Biochemist: Our target is a RING-type domain-containing protein, possibly just one domain of it, and the binder is a helical minibinder of 77 residues.

The target sequence: MTKKNLPPPPNLPPDNIKITENYCLIHKGEIKGEIYECPSCKRKYCLECALKIKDEGKKCPKCQQIIFL

The starting binder: SEEELLKILEGAAKIAAKELINMSDEEVKKGAKEIAKEIQKSFAKENGPIAKDFQETTTKNFALNVLLLKKKLLANS

Predicted structure:
Amino acid sequence: MTKKNLPPPPNLPPDNIKITENYCLIHKGEIKGEIYECPSCKRKYCLECALKIKDEGKKCPKCQQIIFL
Amino acid sequence: SEEELLKILEGAAKIAAKELINMSDEEVKKGAKEIAKEIQKSFAKENGPIAKDFQETTTKNFALNVLLLKKKLLANS
């Protein structure tokens, strides 16, 4: 799969906050262990998953805010 | 902007971890939360009020960041 475009803009309102409450978009499963919460969009992730993508230079998958850990 | 504040806090967490390295995890959490609140207060004076939800989450994440950095520093000693 080829990617040429930047990630989608993070400015969309979060219509489905309830759906993201216990689901980690990084490993695509139920959140386990310590939780990291994005301060901008309030999306929750596994702490370990958030640290992993931060080390990869990635940002919050939902809103593209820097991962503040 | 929120990103600017988070970058300031990232830098401050590195300094705080070194300053608080000899304290217990509980004392570090408490001290880090106070540091984050003061930085956000100063930022709000210059840039306008910060949303309460953002402040609360950021304060918790700052304390967690300082603790994680402290653990890294100790592991390298």

Where do they meet?

Structural biologist: The site combines a target strand around Tyr36 and Glu37, a helix bearing Leu47 and Lys54, and loops containing Pro39 and the stretch from Gln65 to Leu69. The binder lays helices 1 and 3 against it. All structures and binding effects here are computed rather than measured, so they may be mistaken.

Biochemist: We compare each variant with the incumbent, the best design so far. What does Thr59Ser do?

Structural biologist: It is predicted to be neutral and is not kept. Neither threonine nor serine at this helix 3 position makes lasting contact with the target, so the lost methyl group probably matters little.

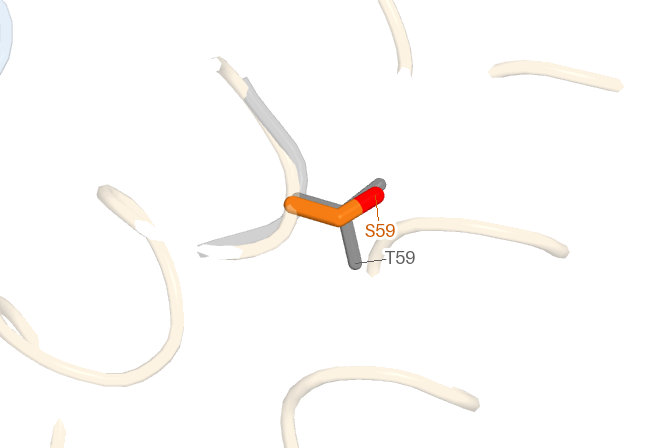
Thr59Ser, with the old side chain gray and the new one orange; target residues, blue in close-ups, are too distant to appear here. Only one of the repeated predictions is pictured each time, with dashes for its possible hydrogen bonds; the text counts only contacts that most of the models share.

Biochemist: What about Phe62Asp+Leu64Phe, both in helix 3?

Structural biologist: That variant scores far below the incumbent. Binder Phe62 originally rests against target Phe68, and binder Leu64 against target Leu47. The variant cannot be placed reliably, so its contacts are unknown. A charge beside an aromatic ring or extra bulk at 64 could each be responsible.

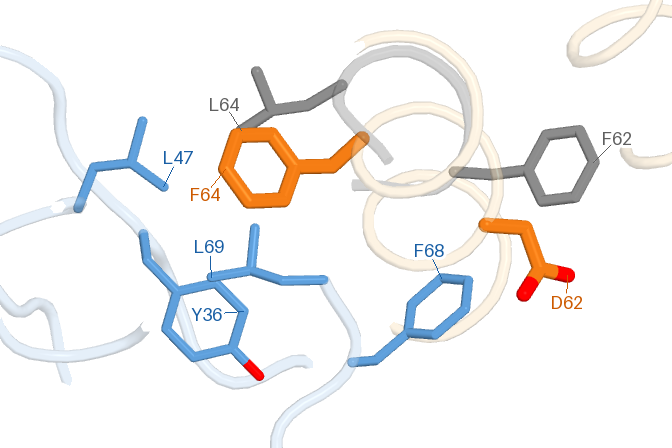
Phe62Asp+Leu64Phe laid onto the earlier pose, with target Tyr36, Leu47, Phe68 and Leu69.

Biochemist: And Gly31Ala in helix 2?

Structural biologist: It scores level with the incumbent, which stays. Alanine generally suits helices better than glycine, but neither residue engages the target steadily here.

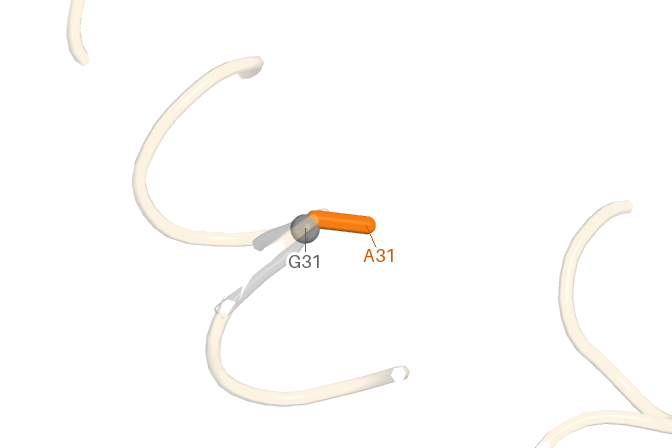
Gly31Ala, with no target residue near enough to draw.

Biochemist: How does Glu10Leu+Leu64Asp fare?

Structural biologist: It is predicted to diminish binding. In helix 1, binder Glu10 forms a salt bridge with target Lys54 and touches target Phe68. Leucine cannot make that bridge, while aspartate at 64 would bring a charge toward target Leu47. Either could hurt, but no dependable pose emerges to show how.

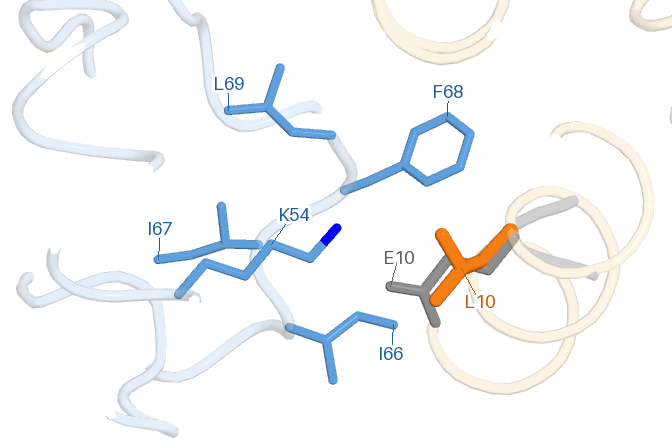
Glu10Leu laid onto the earlier pose, with target Lys54 and Ile66 through Leu69.

Biochemist: Does Lys7Val change anything?

Structural biologist: The predicted effect is negligible, so lysine stays. Both side chains only graze target Ile66 from helix 1, which suggests a peripheral position.

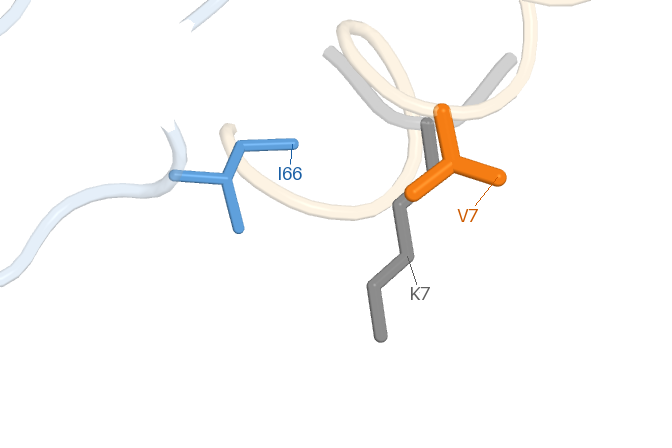
Lys7Val with target Ile66.

Biochemist: What happens with the charge reversal Asp53Arg?

Structural biologist: It is predicted to be neutral and is left behind. Both residues lie against target Lys42 from helix 3, and arginine brings like charges close together. The contacts don't explain why that goes unpenalized.

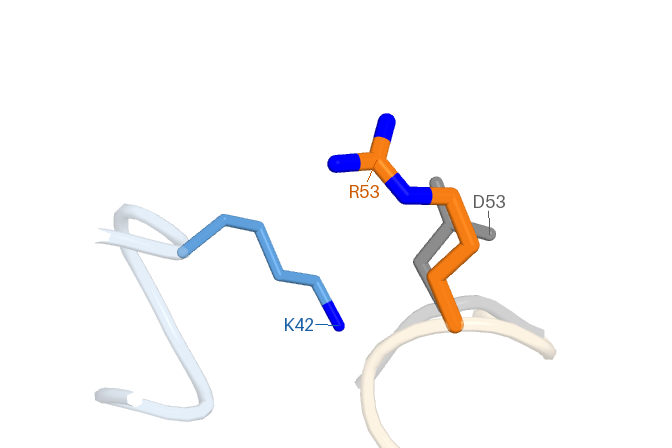
Asp53Arg with target Lys42.

Biochemist: And Glu2Asp, at the start of helix 1?

Structural biologist: It performs about the same in silico, leaving the incumbent in place. Binder Glu2 hydrogen-bonds to target Ser40, whereas the shorter aspartate merely brushes target Ser40 and Gln65. That bond seems dispensable.

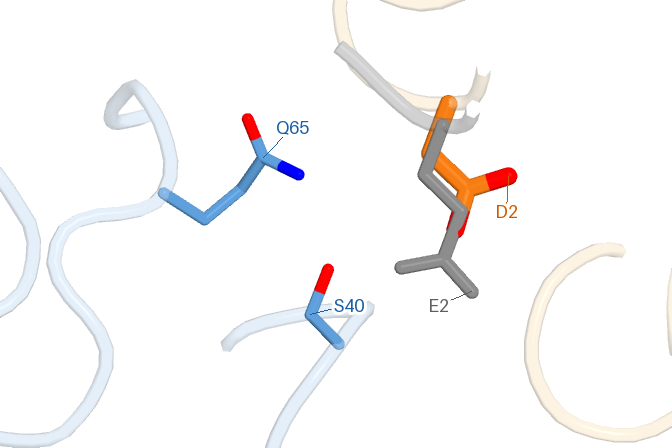
Glu2Asp with target Ser40 and Gln65.

Biochemist: What does Leu6Ala do?

Structural biologist: It is predicted to boost binding greatly, and this variant becomes the incumbent. From helix 1, leucine contacts target Pro39, Gln65, Ile66 and Phe68; alanine retains only Phe68. The surrounding interface rearranges: binder Glu2 switches its hydrogen bond from target Ser40 to Gln65, binder Leu5 meets target Phe68, and binder Glu10 reaches target Leu69. Meanwhile, binder Phe54 leaves target Ser40, and binder Thr58 leaves target Phe68. My inference is that leucine's bulk holds the helix in a less favorable position, and a small residue lets it settle.

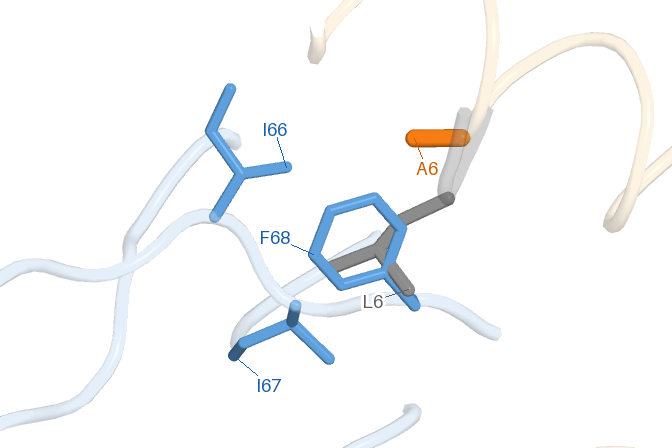
Leu6Ala, with the old binder laid onto the new pose beside target Ile66, Ile67 and Phe68.

Biochemist: How does Thr59Ser behave on this background?

Structural biologist: Again it is predicted to be neutral and is not adopted. Position 59 still has no stable target partner. Binder Asp53 loses touch with target Lys42, apparently without cost.

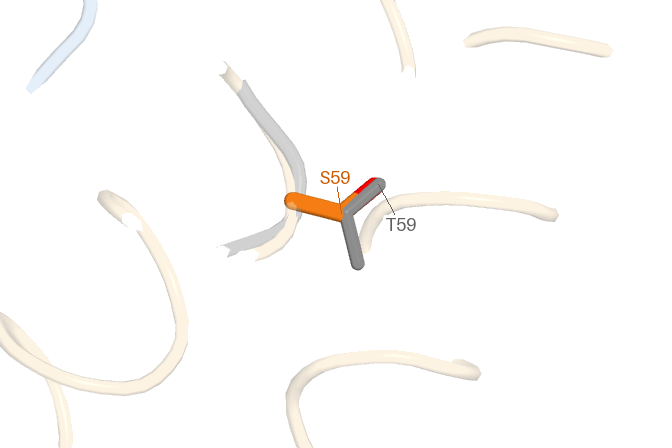
Thr59Ser, with no target residue within drawing range.

Biochemist: What about Glu10Asp+Leu68Tyr?

Structural biologist: The pair underperforms in silico. Aspartate keeps the salt bridge to target Lys54 but gives up the contact with target Leu69. In helix 3, binder Leu68 touches target Leu47 and Glu48; tyrosine keeps both, reaches target Leu51 and hydrogen-bonds to Glu48. The loss at 10 might outweigh those additions, but this pair alone cannot assign blame.

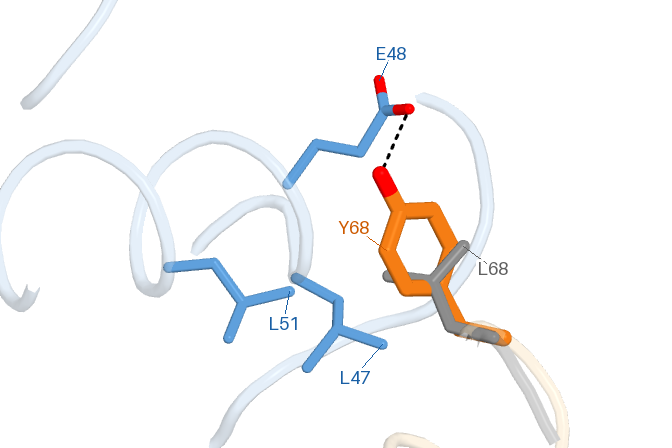
Leu68Tyr with target Leu47, Glu48 and Leu51.

Biochemist: And Glu10Ser+Leu64Ala?

Structural biologist: This variant scores above the incumbent and replaces it. Serine trades the salt bridge for hydrogen bonds to target Lys54 and the backbone of target Leu69. Binder Leu64 by now only skims target Glu34, Ile35 and Leu47, whereas alanine sits against that Glu34. Binder Lys60 gains a salt bridge to target Glu37, while binder Glu2 loses its hydrogen bond to target Gln65 and binder Phe54 its contact there. Smaller side chains may allow a closer fit, though neither mutation can take the credit alone.

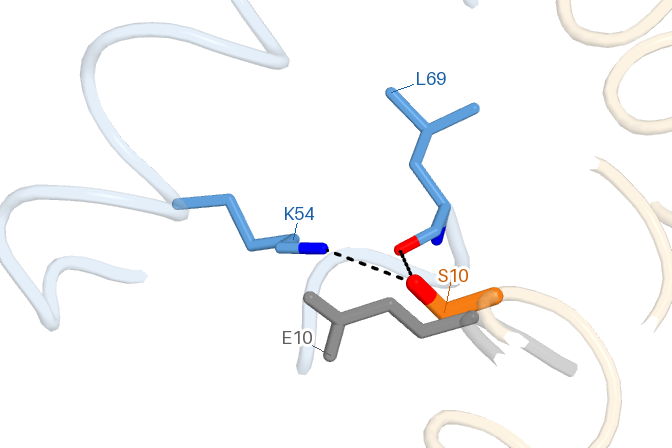
Glu10Ser with target Lys54 and Leu69.

Biochemist: What comes of Glu2Phe?

Structural biologist: No appreciable change is predicted, so glutamate remains. Binder Glu2 now leans on target Phe68, and phenylalanine does likewise. An aromatic ring seems to add nothing at this helix end.

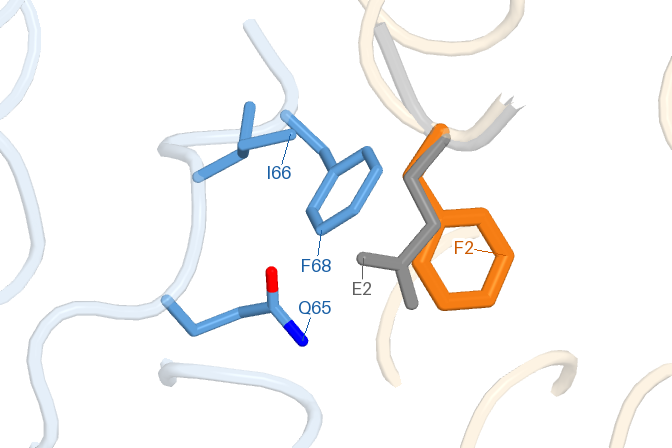
Glu2Phe with target Gln65, Ile66 and Phe68.

Biochemist: How about Asn61Tyr in helix 3?

Structural biologist: It is predicted to be strongly deleterious. Binder Asn61 nestles against target Tyr36 and hydrogen-bonds to the backbone of target Glu37, and the variant has no trustworthy bound arrangement. A compact amide suits an exposed strand backbone, so tyrosine probably both breaks the bond and crowds the site.

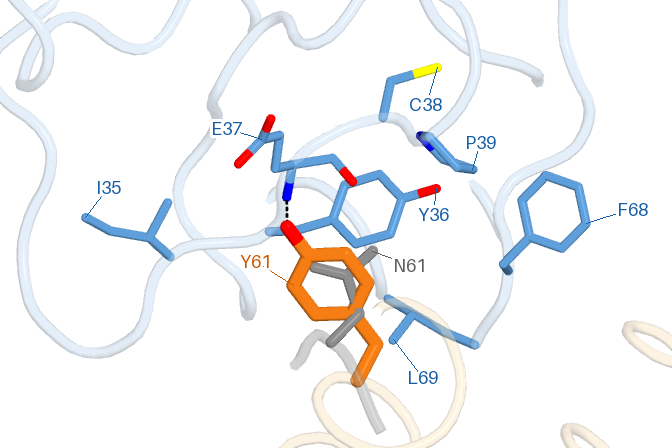
Asn61Tyr with target Ile35 through Pro39, Phe68 and Leu69.

Biochemist: What does Ala6Ser do?

Structural biologist: It scores alongside the incumbent, and alanine stays. Serine preserves the contact with target Phe68 and adds a hydrogen bond to the backbone of target Ile67. Smallness appears to be what counts; the new bond may only repay the cost of taking water away from the hydroxyl.

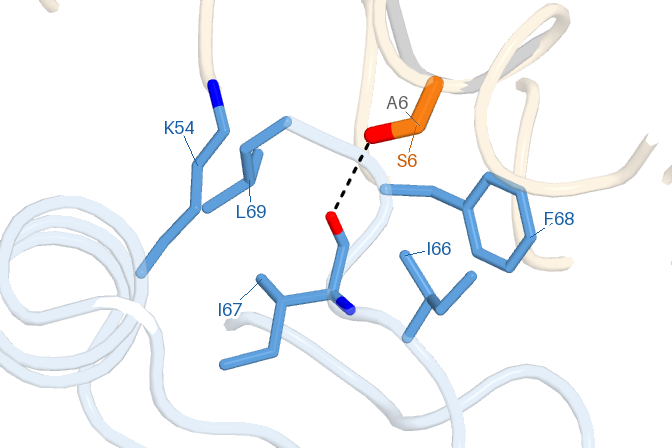
Ala6Ser with target Lys54 and Ile66 through Leu69.

Biochemist: And Leu5Trp+Leu9Tyr, both in helix 1?

Structural biologist: The predicted effect is negative. Binder Leu5 sits against target Phe68, which tryptophan hardly reaches, while tyrosine at 9 turns a glancing contact with that ring into a fuller one. Target Ile66 exchanges binder Glu3 for Glu2, binder Phe54 regains target Gln65, and binder Ala64 loses target Glu34. The larger rings may shift the binder unfavorably, though their effects cannot be separated.

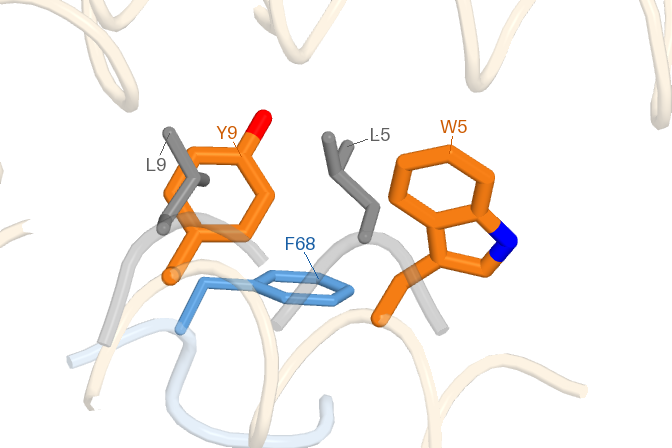
Leu5Trp+Leu9Tyr with target Phe68.

Biochemist: What about Leu68Tyr by itself?

Structural biologist: It outperforms the incumbent in silico and is carried forward. Tyrosine retains leucine's contacts with target Leu47 and Glu48 and extends to Leu51, although binder Ala64 parts from target Glu34. The ring plausibly covers more of the target helix's hydrophobic face. This points to Glu10Asp as the liability in the earlier pair, with the caveat that the backgrounds differ.

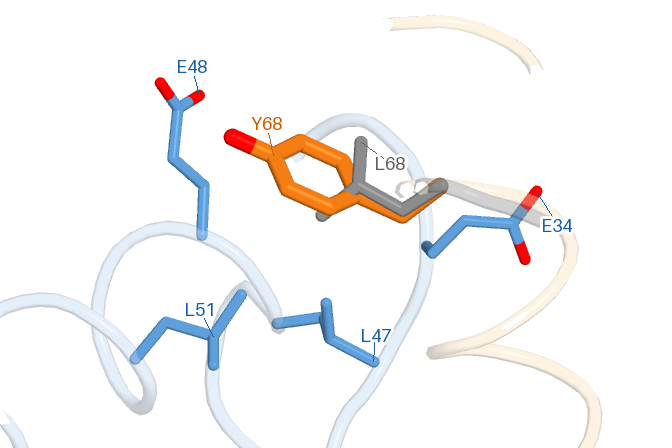
Leu68Tyr with target Glu34, Leu47, Glu48 and Leu51.

Biochemist: How does Glu2Leu+Leu67Gln compare?

Structural biologist: It is predicted to be neutral and is not retained. Leucine at 2 touches target Phe68 as glutamate does, and position 67 in helix 3 stays at the fringe of target Glu34. Binder Ala64 recovers its contact with that glutamate, to no evident advantage.

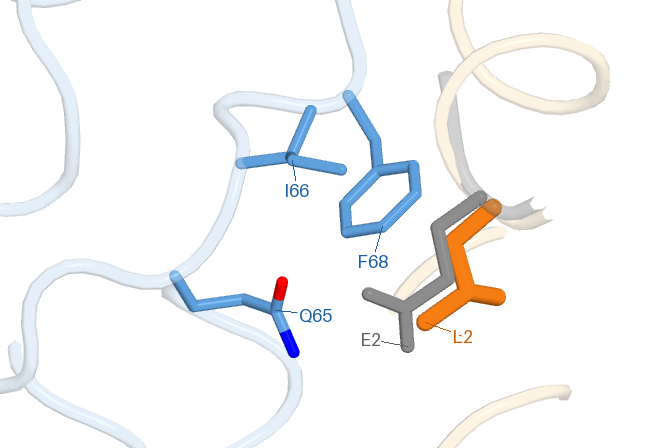
Glu2Leu with target Gln65, Ile66 and Phe68.

Biochemist: And Glu34Asp, in the binder's own helix 2?

Structural biologist: The predicted effect is negligible, so the incumbent stands. Neither acid holds a contact with the target, which probably makes the shortening unimportant.

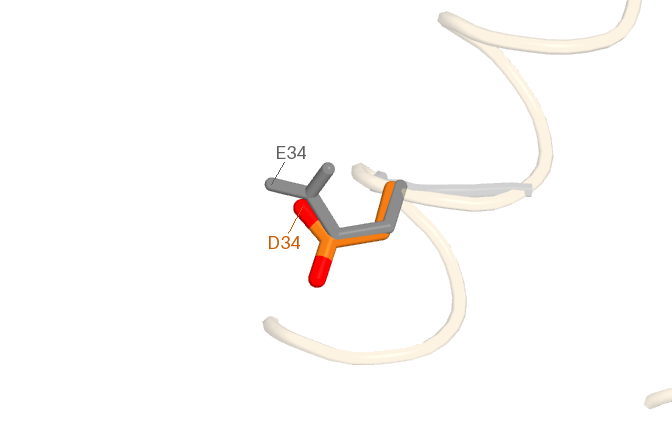
Binder Glu34Asp, with no target residue close enough to show.

Biochemist: What does Glu56Asp do?

Structural biologist: It ties with the incumbent in silico and is not kept. Although helix 3 faces the target, this position has no persistent partner before or after the mutation.

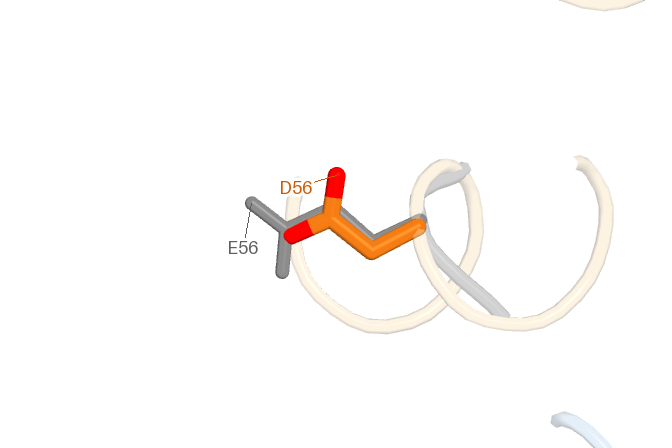
Glu56Asp, with no target residue near enough to appear.

Biochemist: Which design comes out best overall?

Structural biologist: The one carrying Leu6Ala+Glu10Ser+Leu64Ala+Leu68Tyr. It scores far above the start, and its interface is predicted with confidence.

Its sequence: SEEELAKILSGAAKIAAKELINMSDEEVKKGAKEIAKEIQKSFAKENGPIAKDFQETTTKNFAANVLYLKKKLLANS

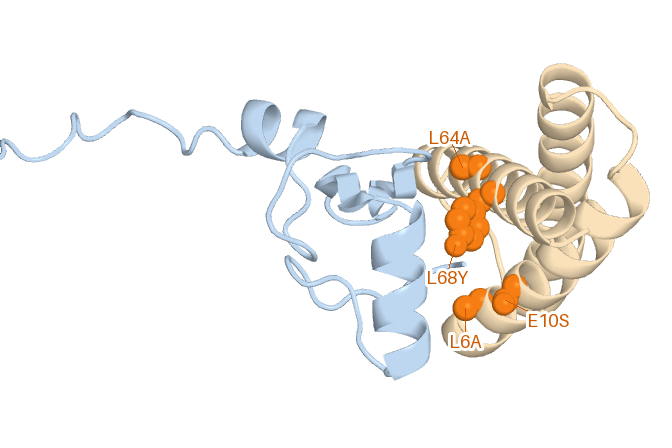
The whole final complex, with the target pale blue, the binder pale orange and side chains that differ from the start as orange spheres.

Biochemist: So what does this target want from a binder?

Structural biologist: On helix 1, the predictions favor a small residue at 6, alanine or serine, with binder Leu5 and Leu9 alongside it around target Phe68. They also favor serine at 10, hydrogen-bonding to target Lys54 and the Leu69 backbone, together with alanine at 64 in helix 3; those two are supported only as a pair.

On helix 3, they favor asparagine at 61 against the target strand's backbone and tyrosine at 68 across target Leu47, Glu48 and Leu51. Binder Phe54 and Thr57 cover target Pro39, and binder Asp53, Lys60 and Lys71 form modelled salt bridges with target Lys42, Glu37 and Glu34 respectively, although no variant establishes that these contacts are needed.

The predictions argue against leucine's bulk at binder position 6 and a large ring at 61. With less certainty, because the mutations come in pairs, they disfavor large aromatics at 5 and 9, leucine or aspartate at 10, aspartate at 62, and phenylalanine or aspartate at 64. Binder position 2 tolerates varied chemistry, and conservative mutations away from the interface offer no predicted gain.